# Minibinder substitutions against an EF-hand domain-containing protein

The target was an EF-hand domain-containing protein from Boreoeutheria, possibly a single domain of it.

Target sequence: MDHSNIVSMFEMMDTSNKGTISFVQYREGLKTLGLLNEDEVLKDDGHAITLEKFRAEVCIRPASPQAFARKF

Starting binder: PSLPEIDRRIRELRAGVQATNSELARYMAESRGRPDPAKLRELRAKLGALANQTIALHKQTSDPRQRQQLLDIGLRANAGVIAIEAQLAKIAAQ

Here is the predicted structure of the unmutated complex.
Amino acid sequence: MDHSNIVSMFEMMDTSNKGTISFVQYREGLKTLGLLNEDEVLKDDGHAITLEKFRAEVCIRPASPQAFARKF
Amino acid sequence: PSLPEIDRRIRELRAGVQATNSELARYMAESRGRPDPAKLRELRAKLGALANQTIALHKQTSDPRQRQQLLDIGLRANAGVIAIEAQLAKIAAQ
Repeated sequence: MDHSNIVSMFEMMDTSNKGTISFVQYREGLKTLGLLNEDEVLKDDGHAITLEKFRAEVCIRPASPQAFARKF
Repeated sequence: PSLPEIDRRIRELRAGVQATNSELARYMAESRGRPDPAKLRELRAKLGALANQTIALHKQTSDPRQRQQLLDIGLRANAGVIAIEAQLAKIAAQ
């Protein structure tokens, strides 16, 4: 994945330019990217999501088995 | 740029991403798990270009509705890129 695209997606979600996004934005972003399985439940630890956390998760998560069936 | 002009460009970008992702899905089905890497790279290039255009347009508007629409389009284009990259990695690993 191109690093500039990851940063751009994060910046588009970070509407207040806080350097963080909400857990809801993060979860919905991963779902739309096909990086969150249908049955998977992400734990909300209460911390806002940083660019570093978002980038790490996008880079290490496998594409969902459903990615081709659902997103197209 | 005017709000109607940006809305037209948003509709074009959404349609382009949807069409390219649909082409990808059909091609994966037709290839029966043996896709040609050259075709995958072609589709990745199309989605990447659409993502870049979406990001650029997002910078040209302050309308919250338009910005949310562009975020969704950009995420869907990059979803296609991620799916293609997973397939290319699988092919390279044999």

All structures and binding outcomes here were computed, and none was measured.

## Helix 3 beside target L33

The first variant, A79→I, enlarged a binder alanine that rested against target L33. Per the model, it probably lowered affinity sharply, and the starting design remained the incumbent. No reliable complex was predicted, which suggested that this spot lacked room for a larger, branched side chain.

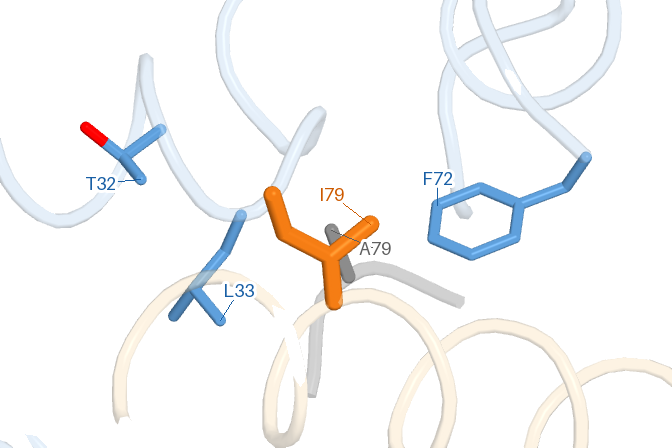
A79→I near target T32, L33 and F72, with the old side chain in gray, the new one in orange and target residues in blue. Only one of the repeated predictions is pictured each time, with dashes for its possible hydrogen bonds; a bond that most other predictions lack is treated as absent in the text.

## Helix 1 against target F68 and F72

N21→Q lengthened a binder amide side chain that lay against target F72. Its predicted effect was to keep affinity about the same, so it was not adopted. Glutamine met the same ring, and its extra methylene apparently added little.

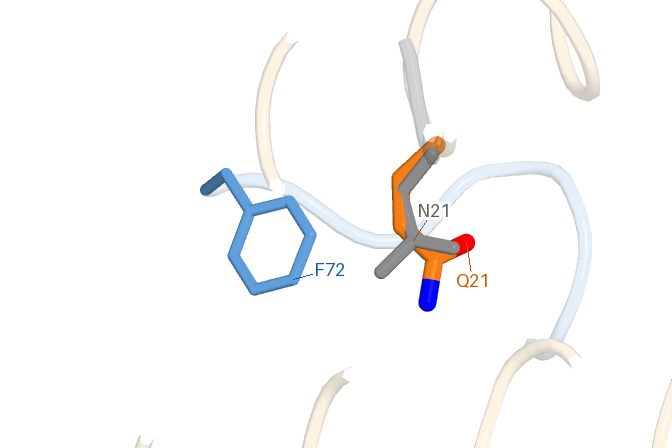
N21→Q beside target F72.

N21→G removed the same binder side chain from its place against target F72. The substitution left predicted binding essentially unchanged and was not retained. Glycine only grazed target F68 and F72, and binder M28 and Q87 lost contact with F68. Those contacts, like the asparagine's, seemed dispensable.

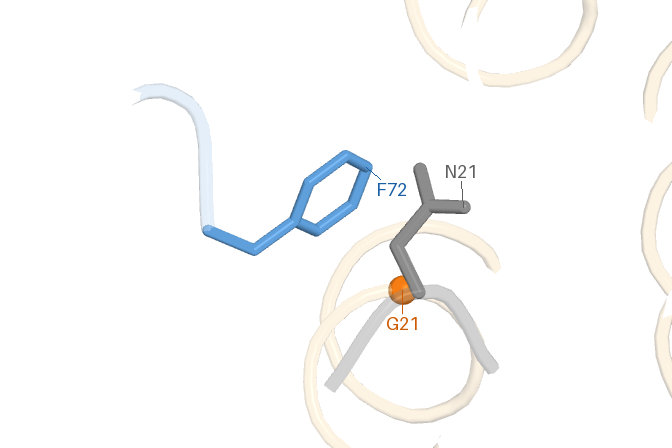
N21→G beside target F72.

L24→F put an aromatic ring where a binder leucine touched target F68. In summary, the prediction was a neutral change, and leucine stayed. Phenylalanine still met F68 and binder I82 reached target A63, while binder M28 and Q87 came away from F68. The gains and losses may have cancelled.

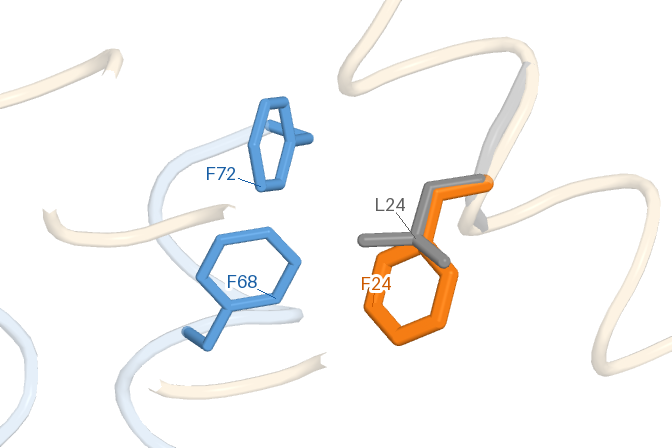
L24→F with target F68 and F72.

## Helices 2 and 3 facing target S8, M9, T32 and L33

L75→M replaced a binder leucine on helix 3 that nestled among target M9, T32 and L33. Swapped into the incumbent, it severely impaired predicted binding and was dropped. The model could not place the binder with confidence. Methionine is also hydrophobic, so its longer, more flexible shape was the likelier problem.

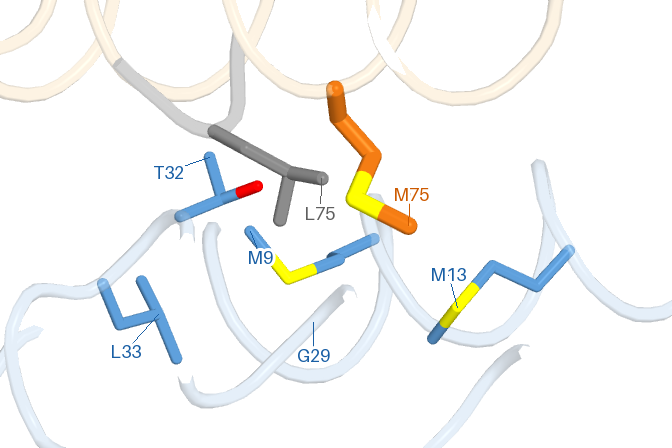
L75→M among target M9, M13, G29, T32 and L33.

L75→I offered target M9, T32 and L33 an isomer of that leucine. This variant was expected to bind far worse and was rejected. No dependable pose emerged. Isoleucine matches leucine in size but branches nearer the backbone, which again pointed to a need for a particular shape.

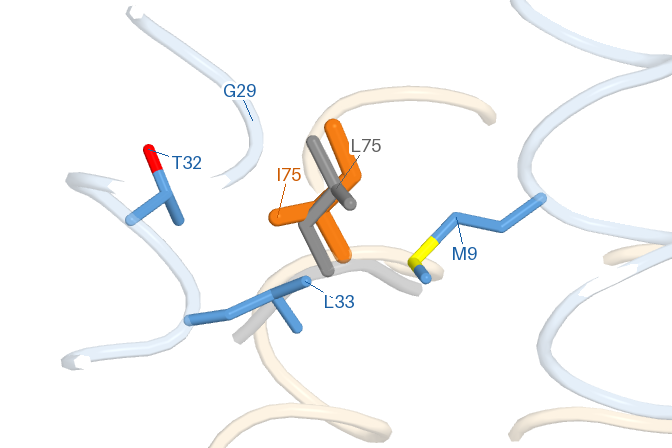
L75→I among target M9, G29, T32 and L33.

L75→N exchanged the leucine against target M9, T32 and L33 for a similarly branched, polar residue. According to the model, affinity probably fell steeply, so leucine was kept. The bound arrangement was again uncertain. Burying an amide among mostly nonpolar groups would plausibly cost hydrogen bonds to water without replacing them.

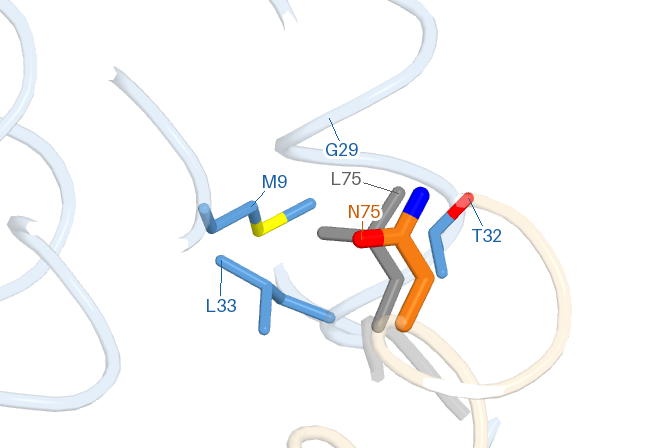
L75→N among target M9, G29, T32 and L33.

I55→L moved the branch point of a binder side chain on helix 2 that contacted target S8. The computed effect was a large loss of affinity, and the starting design remained the incumbent. With no trustworthy pose, contacts could not explain the loss. Isoleucine may have fitted more closely against the target or the binder's own helices.

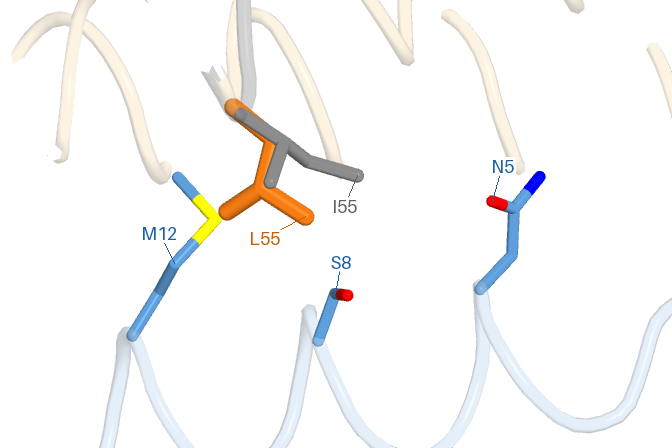
I55→L laid onto the earlier design's pose, with target N5, S8 and M12.

## Along the target from A63 to F72

A29→R placed a long, charged side chain on binder helix 1, where alanine had made no consistent target contact. The substitution strengthened predicted binding, and this variant became the incumbent. Arginine hydrogen-bonded to the backbone of target A69. Binder N21, A25 and M28 gained contacts with target F68, A69 and P65 respectively, while M28 and Q87 left F68. Arginine's reach probably let it engage a backbone carbonyl and settle helix 1 along this stretch.

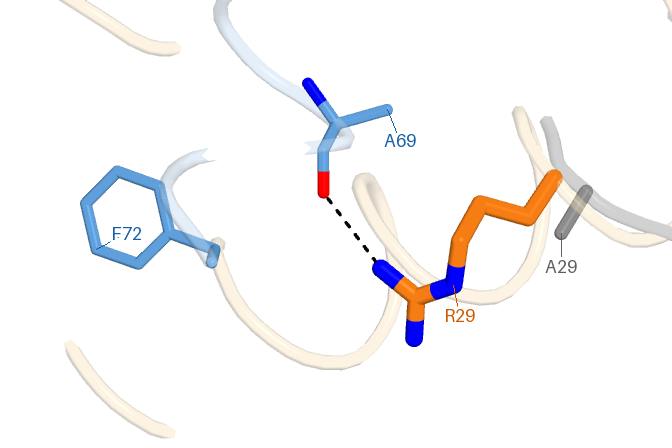
A29→R with target A69 and F72.

A86→I added bulk on binder helix 3, where alanine sat against target A63 and P65. The predicted result was a setback, and it was discarded. Isoleucine kept only A63. Binder A25 also lost target A69, and binder M28 lost both P65 and A69. The larger side chain may have wedged this target segment away from helix 1.

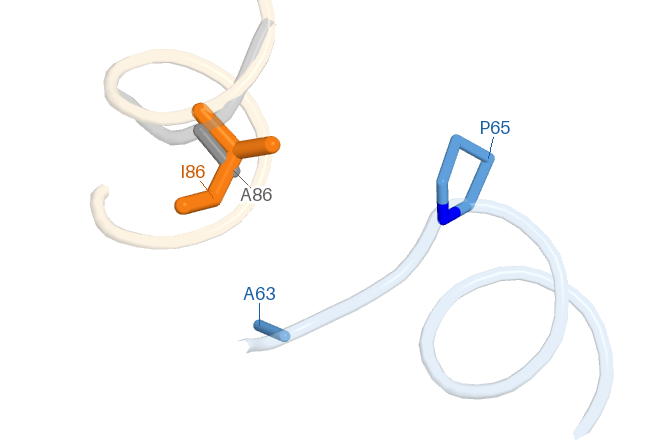
A86→I with target A63 and P65.

## Helices 2 and 3 around target T32 and M12

R76→K shortened a binder side chain on helix 3 that only brushed target T32. Introduced into the incumbent, it did not appreciably alter modelled binding and was not kept. Lysine made equally slight contact with T32, so either positively charged residue seemed to serve at this margin.

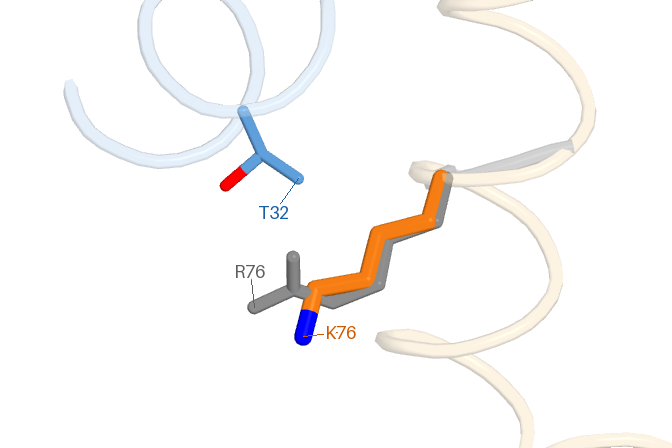
R76→K beside target T32.

G74→L added a hydrophobic side chain to binder helix 3, where glycine had no stable contact with the target. The variant was predicted to bind better and became the incumbent, carrying A29→R with it. Leucine lay against target S8, M9 and M12. Binder R29 gained a hydrogen bond to the backbone of target F72 and binder V81 met target M1, although binder M28 lost target A69. The gain probably came from covering nonpolar surface around M12, and replacing glycine may also have steadied the helix.

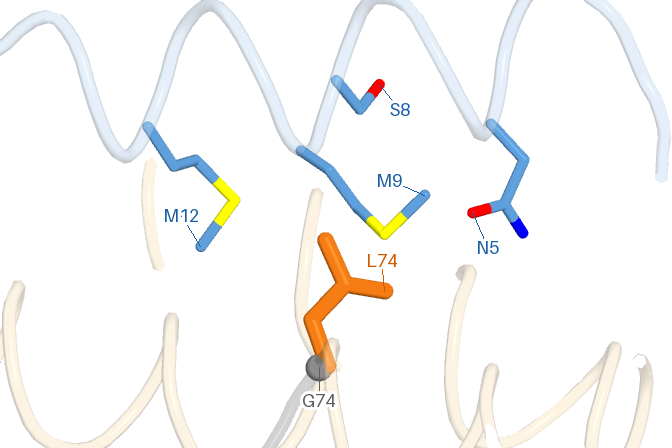
G74→L with target N5, S8, M9 and M12.

T54→V exchanged a hydroxyl for a methyl group on binder helix 2, at a residue with no lasting target contact. Per the model, it probably made no real difference to affinity, and threonine stayed. Valine did not engage the target either, which likely explained the result.

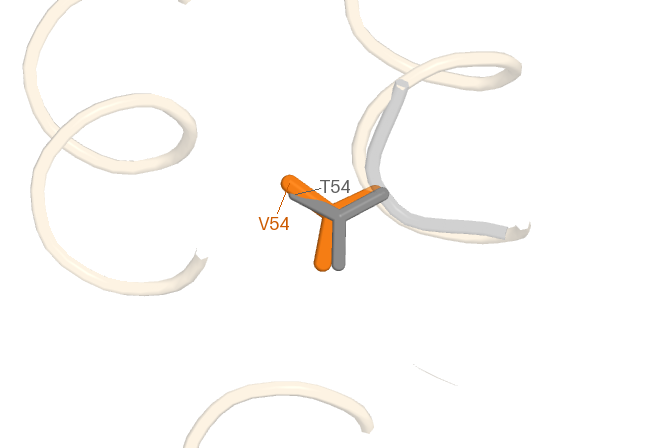
T54→V, with no target residue close enough to be drawn.

L74→V trimmed the binder leucine that spanned target S8, M9 and M12. Its effect was to hold predicted affinity roughly level, so the incumbent kept leucine. Valine touched only M12, suggesting that a hydrophobic side chain on that methionine mattered more than reaching S8 and M9.

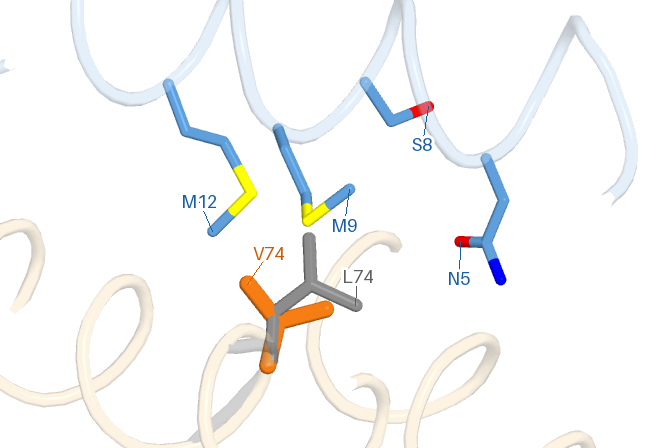
L74→V with target N5, S8, M9 and M12.

L70→F enlarged a binder residue on helix 3 that skimmed target M12. It left computed binding about where it had been and was not adopted. The ring still made only glancing contact with M12, probably because the position was peripheral. Binder M28 regained target A69 and binder I55 reached target M12, without evident benefit.

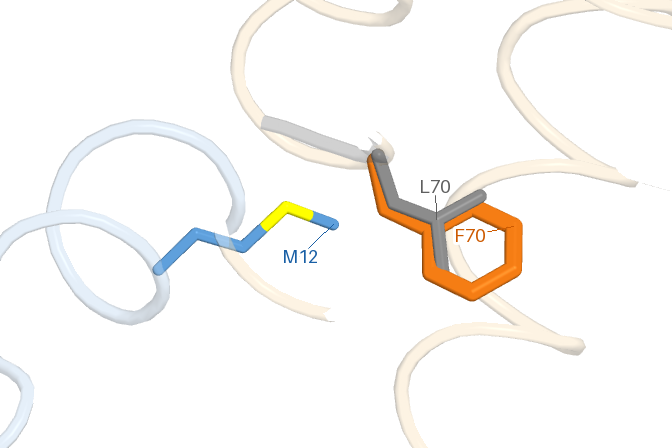
L70→F beside target M12.

L71→T put a smaller, polar residue on binder helix 3, where leucine leaned on target M12 and M13. In sum, it was predicted to be neutral, and the incumbent stood. Threonine kept both contacts and hydrogen-bonded to the M12 backbone, while binder N78 lost its hydrogen bond to target N5. The new bond may have offset that loss.

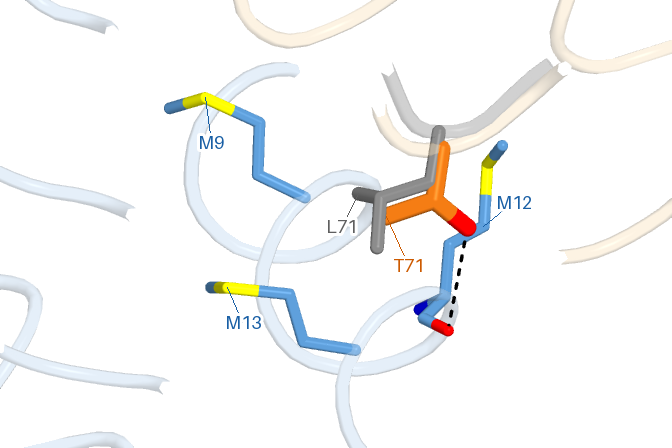
L71→T with target M9, M12 and M13.

## The interface as a whole

The best design overall was A29→R/G74→L. It was predicted to bind far better than the starting binder, and its interface was modelled with confidence.

Final binder: PSLPEIDRRIRELRAGVQATNSELARYMRESRGRPDPAKLRELRAKLGALANQTIALHKQTSDPRQRQQLLDILLRANAGVIAIEAQLAKIAAQ

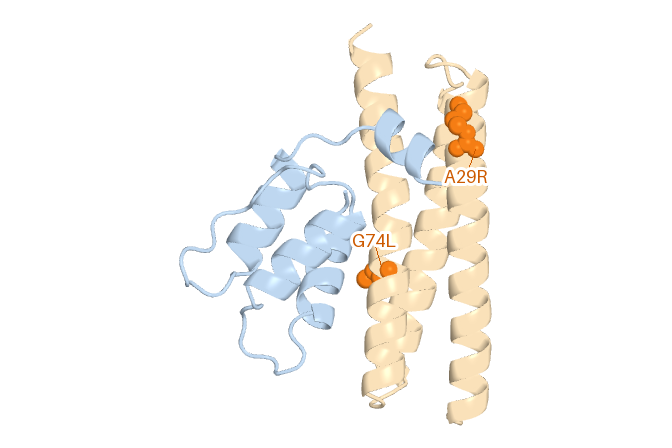
The final complex, with the target in pale blue, the binder in pale orange and the side chains from A29→R/G74→L as orange spheres.

The predictions favored a closely fitted, largely hydrophobic helix 3 across the target's methionine-rich surface. Binder position 75 needed leucine, among the residues tried, against target M9, T32 and L33. Position 74 benefited from a hydrophobic side chain reaching target M12, with leucine and valine about equal. Small alanines suited binder position 79, against target L33, and position 86, against target A63 and P65. On the other helices, the model preferred isoleucine at 55, beside target S8, and arginine at 29, hydrogen-bonding to the backbone of target A69 and F72.

Other modelled contacts were never tested by substitution. These included binder H58 on target M12, binder I82 on target M1, L33 and L35, and hydrogen bonds from binder N78 and E85 to target N5 and the M1 backbone respectively. Binder positions 21, 24, 54, 70, 71 and 76 tolerated the substitutions tried without gaining from them.

The predictions argued against branched bulk at binder positions 79 and 86, a polar residue at 75, and leaving glycine at 74. They also warned against treating similar hydrophobic residues as interchangeable: methionine or isoleucine at 75 and leucine at 55 each caused a large loss of predicted binding.